Biochemist: The target is a bacterial TNase-like domain-containing protein.

Target sequence: MNAFLRGLLPLLLLTSCIWTREAKTYGSFTVANVVRVIDGDTFRVNISGVPPLIGESIPVRLARIDTPELSSENPEVKALALRAKAFTEAALRRAREIRLENTRRDKYFRILADVLIDGEDLSDKLIEAKLAVPYSGGKKATWPLCIAF

Starting minibinder: DEEERRFYEFLEYVYSRMLRILRRMLREARRELRRTDGPNIRSMLEDLREELEEMIRITEEVLREVREELAQ

A model of the two together, with the target as the first chain:
């Protein structure tokens, strides 16, 4: 009786379904405030003018980029991850207006978006600072070498 | 054996709690869909509802299998 192994399959299927679905955009929203920055490409927000179920303390992921992982065992990579996080925190803190554009679901309960800070794309800022690399859902880059070039 | 049975009991506990949460969220999503007249908000809620329904179906199937193992 293999119910033990079958208990793991539903979790794998949930992640696989996310990978194969082409997301449609829900349009644009204004951020009321930032709740917390999780890492360089992910932060929680409250969205203006939407029900709490879809707008309260919702994780938002930056489209088109990847930042280093805070969980990395490589100290060089972890240091880059902390710098990316600090950069995103500072940018969001200084913002007069934060907009989410081309919003779509990335994972259950997470929104993938272009994030505009005072009209400027945050993902582009992170790439310019060499704290993120382009990413569109394929194989992730190998840190830290991917940003040296 | 007893270790295997304890593991299935743990799975039953975890998945039962997850199912309760998912069902509560689905009820809230359906309620909000009755209230919304914004197309962007409606679209987000419709996709959330569909994903919750799928997660519930999968969780219910896992629970059925776990409970069958516990009943033998």
């Amino acid at each position: 009786m293999n119910a033990f192994l079958r208990g793991l399959l539903p979790l794998l299927l949930l992640t696989s379904c996310i990978w194969t679905r082409e997301a449609k955009t829900y349009g644009s929203f204004t951020v009321a405030n930032v709740v917390r920055v999780i890492d360089g490409d992910t932060f929680r927000v409250n969205i203006s003018g939407v029900p709490p179920l879809i707008g309260e303390s919702i994780p938002v992921r930056l489209a088109r980029i990847d930042t280093p992982e805070l969980s990395s065992e490589n100290p060089e990579v972890k240091a880059l991850a902390l710098r990316a996080k600090a950069f995103t925190e500072a940018a969001l803190r200084r913002a007069r207006e934060i907009r989410l554009e081309n919003t779509r679901r990335d994972k259950y309960f997470r929104i993938l978006a272009d994030v505009l800070i005072d009209g400027e794309d945050l993902s582009d800022k992170l790439i310019e600072a060499k704290l993120a690399v382009p990413y569109s859902g394929g194989k992730k880059a190998t840190w830290p070498l991917c940003i040296a070039f | 054996d007893e270790e295997e049975r304890r593991f299935y009991e743990f799975l039953e506990y975890v998945y039962s709690r997850m199912l309760r949460i998912l069902r509560r969220m689905l009820r809230e999503a359906r309620r909000e869909l009755r209230r919304t007249d914004g197309p962007n908000i409606r679209s987000m809620l419709e996709d959330l509802r569909e994903e919750l329904e799928e997660m519930i179906r999968i969780t219910e199937e896992v629970l059925r299998e776990v409970r069958e193992e516990l009943a033998q």

All structures and binding outcomes here are computed, not measured. What does E65Q do in the binder?

Structural biologist: The predicted effect is neutral. Position 65, in helix 2, makes no steady target contact as glutamate or glutamine, so its charge seems unimportant. The starting design remains the parent sequence.

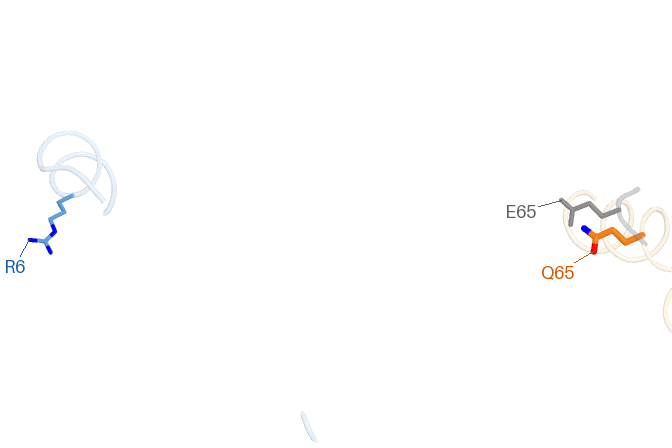
E65Q near target R6, with the old side chain gray, the new one orange and target residues blue. Throughout, dashed lines are the polar contacts of just the one model drawn; a bond that most other predictions lack is treated as absent in the text.

Biochemist: What about Y8L with E46Q?

Structural biologist: Binding is expected to stay about the same. In helix 1, Y8 only grazes target A3, and leucine finds no lasting partner. Position 46, in helix 2, has none before or after. Neither substitution is kept.

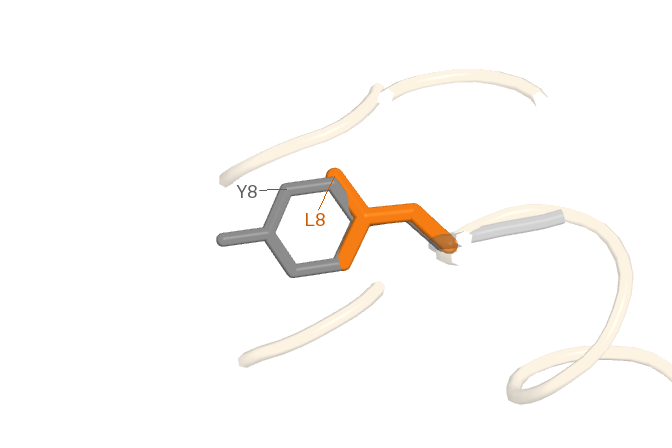
Y8L, with the old binder overlaid on the new pose and no target residue close enough to draw.

Biochemist: And E32A with E65M?

Structural biologist: The pair is expected neither to help nor to hurt. Alanine 32, in helix 1, rests against target P51 as glutamate does, suggesting that this contact needs no charge. Methionine 65 forms no stable contact. Some packing rearranges elsewhere, and the parent sequence stays.

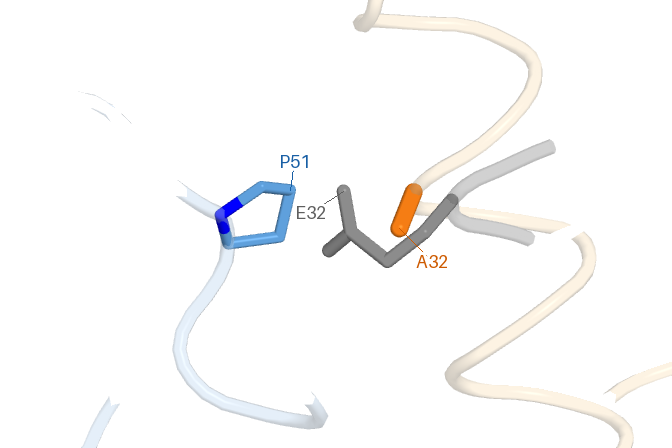
E32A beside target P51.

Biochemist: How does Y15N fare?

Structural biologist: Predicted binding is essentially unchanged, so it is set aside. This helix 1 tyrosine only brushes target G7 and L11, and asparagine apparently gives up little by losing those contacts.

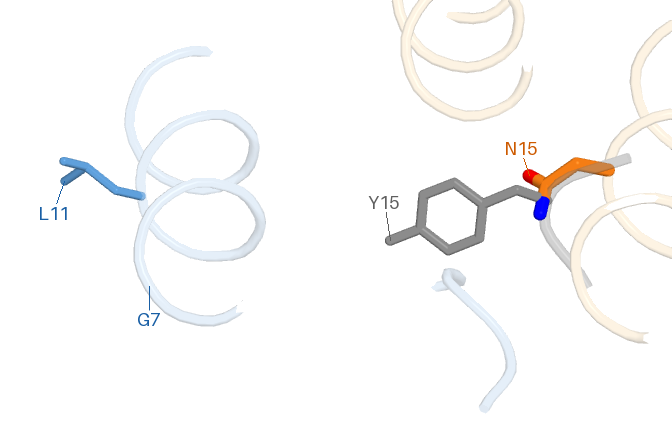
Y15N with target G7 and L11.

Biochemist: What happens with E69H?

Structural biologist: Its predicted effect is also neutral. Neither side chain engages the target steadily from this end of helix 2, and the parent sequence is unchanged.

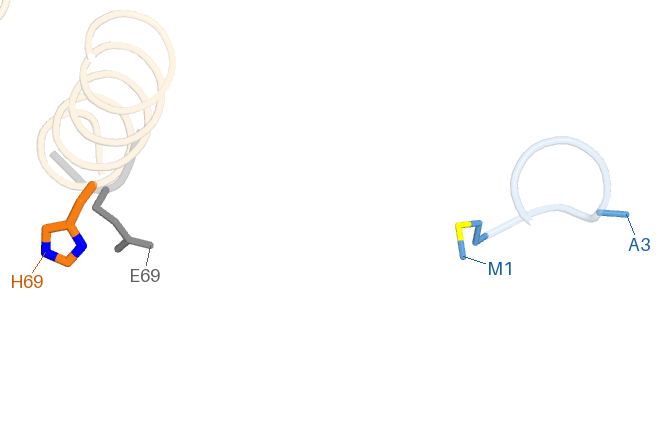
E69H near target M1 and A3.

Biochemist: What about L48W?

Structural biologist: This mutant is expected to be a stronger binder. Leucine 48, in helix 2, lies against target L53 and F109. Tryptophan keeps both, reaches target I54 and I58, and hydrogen-bonds to the L53 backbone. Its broad ring probably fills this hydrophobic patch better, while supplying an NH donor that leucine's side chain lacks. The pose shifts and a few other contacts go, including binder M25 with target F109. W48 joins the parent sequence.

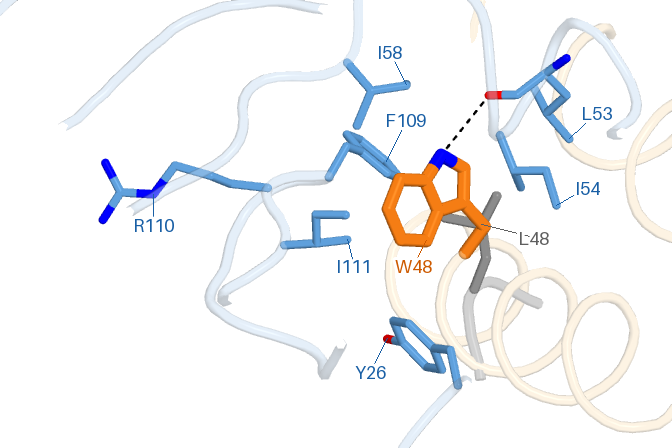
L48W among target Y26, L53, I54, I58, F109, R110 and I111.

Biochemist: And N40E with E46P?

Structural biologist: The predicted effect is strongly negative, and both are dropped. In the parent's helix 2, N40 hydrogen-bonds to the target Y26 backbone, and E46 now forms a salt bridge with target K24. The mutant cannot be placed reliably, so its contacts are unknown. Proline may disrupt the helix, but its effect cannot be separated from that of N40E.

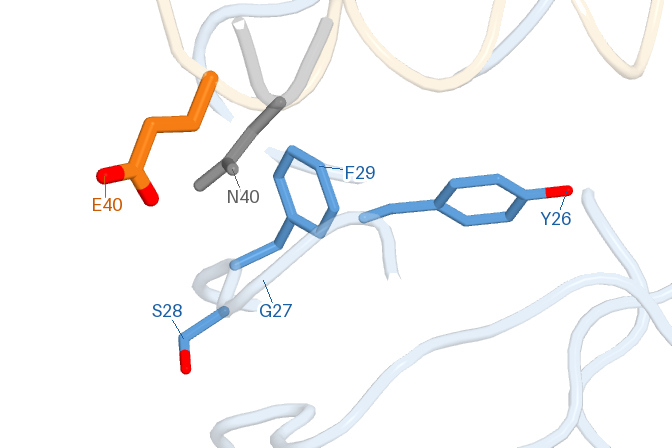
N40E overlaid on the parent's pose, near target Y26, G27, S28 and F29.

Biochemist: How about A29H with S43E?

Structural biologist: They are expected to hurt badly, so the parent sequence stands. A29, in helix 1, lightly touches target L53. S43, in helix 2, sits against target K24 and Y26, with a backbone hydrogen bond to K24. No dependable pose emerges for the mutant. Either larger side chain might crowd the interface.

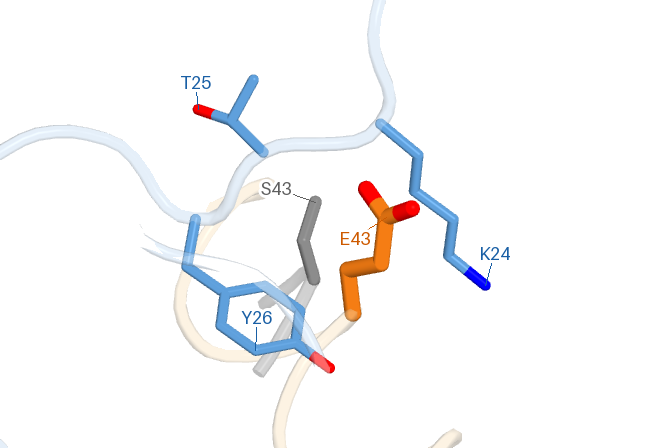
S43E with target K24, T25 and Y26.

Biochemist: What does N40Q do?

Structural biologist: Little change in binding is expected. Glutamine preserves the hydrogen bond to the target Y26 backbone, adds one to the target S28 backbone and touches target F29. Meanwhile, binder E46 loses its salt bridge. The extra contacts bring no clear predicted gain, and N40 stays.

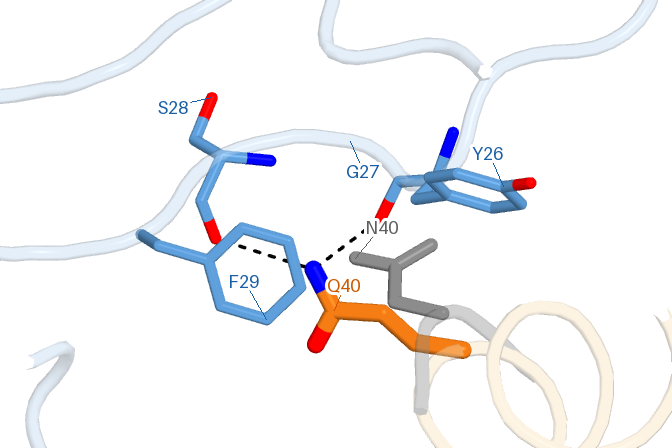
N40Q beside target Y26, G27, S28 and F29.

Biochemist: And E51W?

Structural biologist: That mutant is expected to be a weaker binder and is discarded. E51, in helix 2, forms a salt bridge with target R105 and lies against target Y108 and F109. Tryptophan keeps only F109 of these and meets target W19 in a shifted pose, while binder L52 and M55 lose F109. The new packing probably cannot repay the lost charge pair and displaced neighbours.

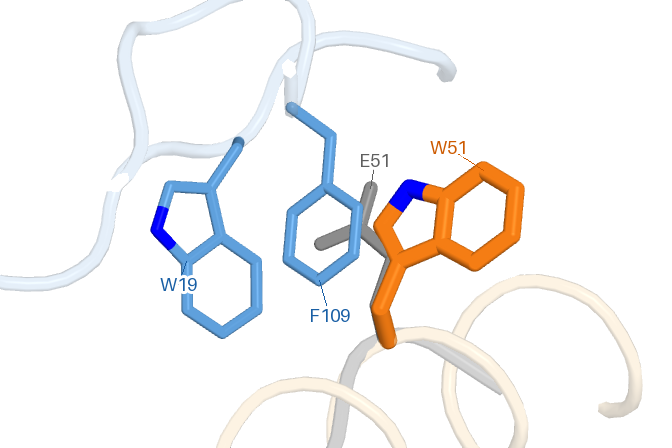
E51W with target W19 and F109, the old binder overlaid on the new pose.

Biochemist: What about E51D with M55L?

Structural biologist: Together they are expected to help, and both enter the parent sequence. The shorter aspartate retains the salt bridge to target R105 and the contacts with target Y108 and F109. One helical turn along, leucine 55 touches both rings, where methionine touches only F109. The pair may fit more snugly while preserving the charge, though neither can be credited alone.

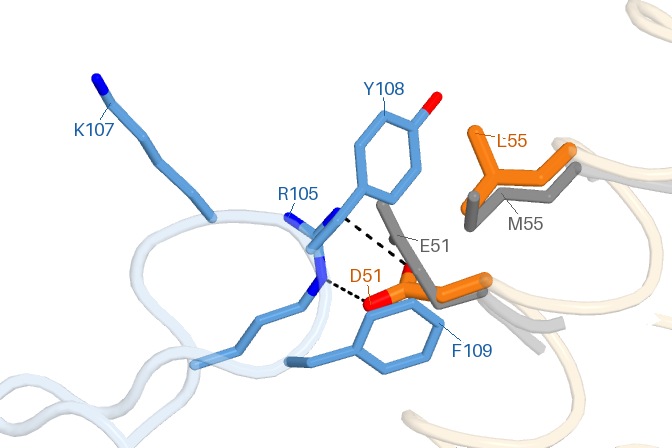
E51D and M55L with target R105, K107, Y108 and F109.

Biochemist: How do T36W and L52A fare?

Structural biologist: The predicted effect is positive, and both are carried forward. In the binder's loop, T36 has no steady partner, whereas tryptophan lies against target P51, and aromatic rings often pair well with proline. In helix 2, alanine 52 keeps leucine's contact with target F109, which binder L22 and M25 now reach too, perhaps because there is more room. Either substitution could drive the gain, which comes although binder W48 loses its hydrogen bond and its contact with target I58.

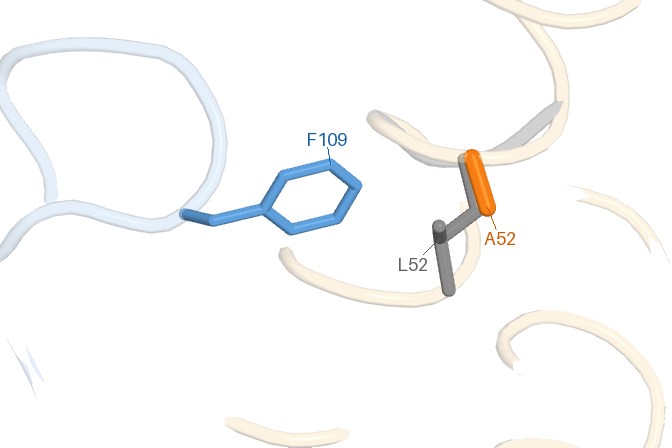
L52A beside target F109, with the old binder overlaid on the new pose.

Biochemist: What does W48L do in this background?

Structural biologist: The mutant is expected to be a much weaker binder. Tryptophan spans target Y26, L53, I54, F109, R110 and I111, while leucine reaches only L53 and F109. This single substitution isolates the importance of W48, most likely its broad packing, since the hydrogen bond is already absent from the parent. W48 stays.

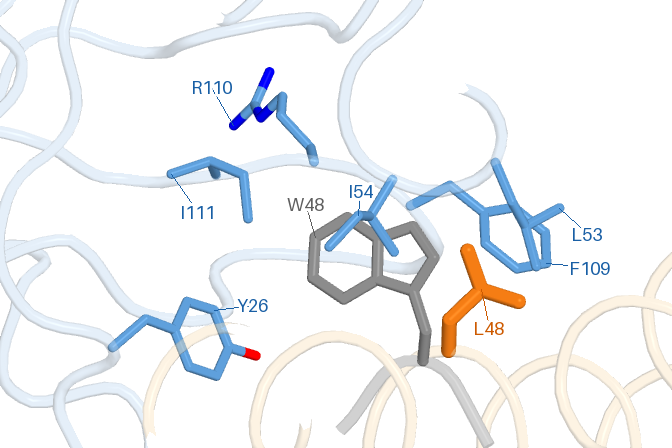
W48L among target Y26, L53, I54, F109, R110 and I111.

Biochemist: And A29L with M44V?

Structural biologist: This pair is expected to hurt and is not kept. M44, in helix 2, reaches target Y26, F29, I54 and I111, but the shorter valine loses F29 and I111. Leucine 29 settles against target L53 as binder M25 and W48 lose it. Lost reach at 44 and crowding at 29 are both plausible causes.

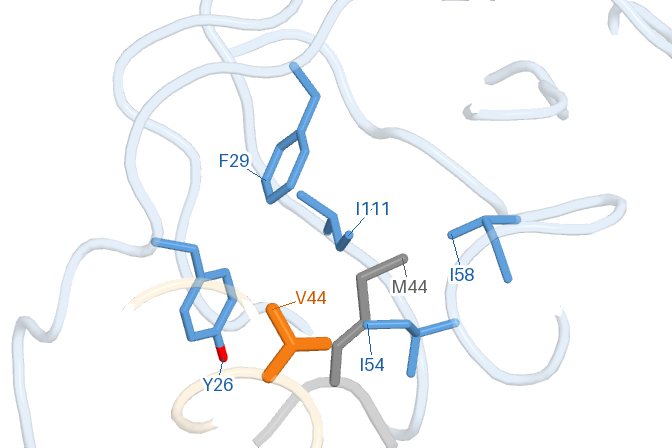
M44V with target Y26, F29, I54, I58 and I111.

Biochemist: What about M44F with W48L?

Structural biologist: The predicted effect is strongly negative, leaving the parent sequence in place. Phenylalanine 44 trades target F29 for R105, and leucine 48 touches only target L53 and I54. W48L alone already carries a large predicted cost, and an aromatic ring at 44 does not rescue it.

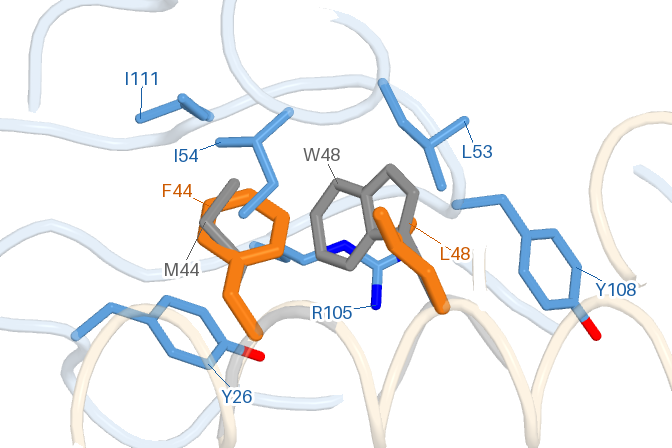
W48L and M44F with target Y26, L53, I54, R105, Y108 and I111, the old binder overlaid on the new pose.

Biochemist: How about E32A with E54F?

Structural biologist: A weaker binder is expected, so neither is adopted. Alanine 32 still touches target P51. E54, in helix 2, hydrogen-bonds to target Y108, whereas phenylalanine can only rest against it. Binder D51 also loses a hydrogen bond to the target F109 backbone. E32A appears harmless in its earlier pairing, making E54F the likelier cause, though the background differs.

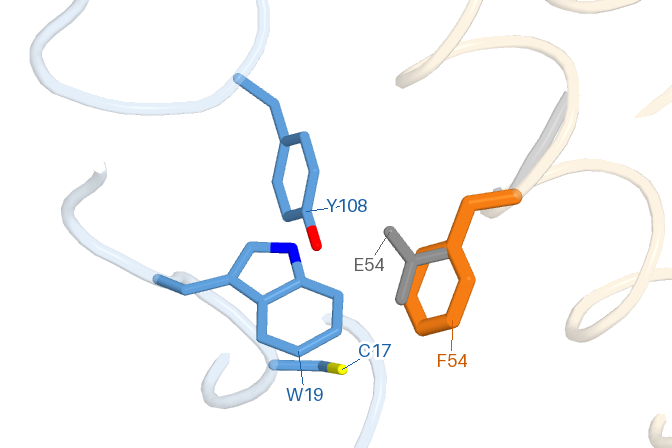
E54F with target C17, W19 and Y108, the old binder overlaid on the new pose.

Biochemist: And M44S with W48L?

Structural biologist: They are expected to hurt severely, and the parent sequence is retained. There is no trustworthy pose from which to read new contacts. Both substitutions shrink side chains that share target Y26, I54 and I111, and serine is polar, so much of the hydrophobic centre is probably lost.

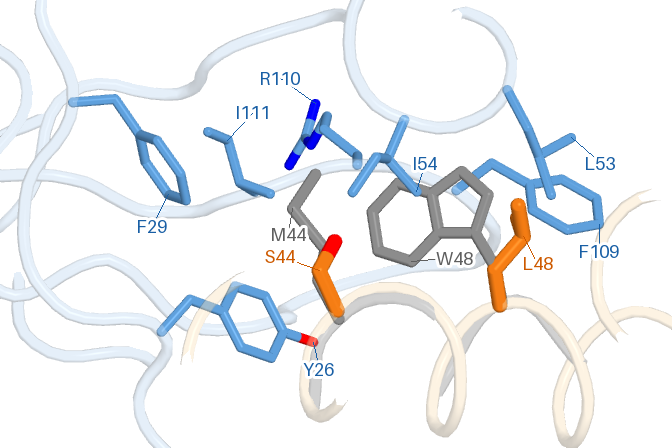
W48L and M44S overlaid on the parent's pose, with target Y26, F29, L53, I54, F109, R110 and I111.

Biochemist: What happens with A29I and L55M?

Structural biologist: This mutant is expected to be a far weaker binder and is rejected. Isoleucine 29 presses against target L53, which binder M25 loses. Methionine 55 keeps leucine's contacts with target Y108 and F109, though binder L22 loses F109. These changes do not fully explain so large a drop. Every mutant enlarging A29 fares worse, hinting at limited room, but each carries a second substitution.

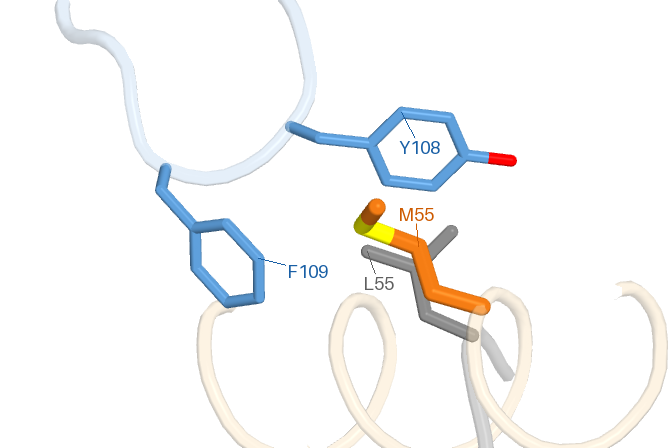
L55M against target Y108 and F109.

Biochemist: Which design comes out best overall?

Structural biologist: The one carrying T36W, L48W, E51D, L52A and M55L. It is expected to be a much stronger binder than the starting design, and its interface is confidently predicted.

Final sequence: DEEERRFYEFLEYVYSRMLRILRRMLREARRELRRWDGPNIRSMLEDWREDAEELIRITEEVLREVREELAQ

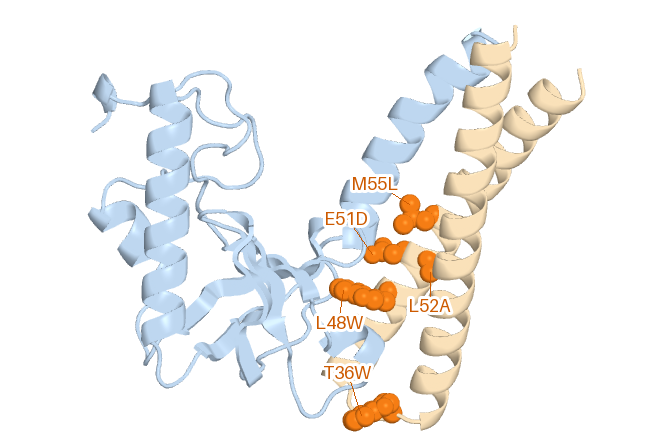
The final complex, with the target pale blue, the binder pale orange and side chains that differ from the start as orange spheres.

Biochemist: So what does this target want from a binder?

Structural biologist: The predictions favor a hydrophobic centre on helix 2. The clearest preference is tryptophan at 48, spanning the target patch around L53, I54 and F109, with a long, flexible methionine at 44 reaching target F29 and I111.

Around that centre, they favor an acidic residue at 51 for target R105, glutamate at 54 for target Y108, and an amide at 40 for the target Y26 backbone. Leucine at 55 and alanine at 52 against target F109, and tryptophan at 36 against target P51, are also favored, though only as members of paired substitutions.

The predictions argue against shrinking 48 or replacing the acid at 51 with a bulky aromatic. Less certainly, they disfavor enlarging 29 or 43, shortening 44, phenylalanine at 54 and proline within helix 2. The substitutions at 8, 15, 65 and 69, which hardly engage the target, make little predicted difference.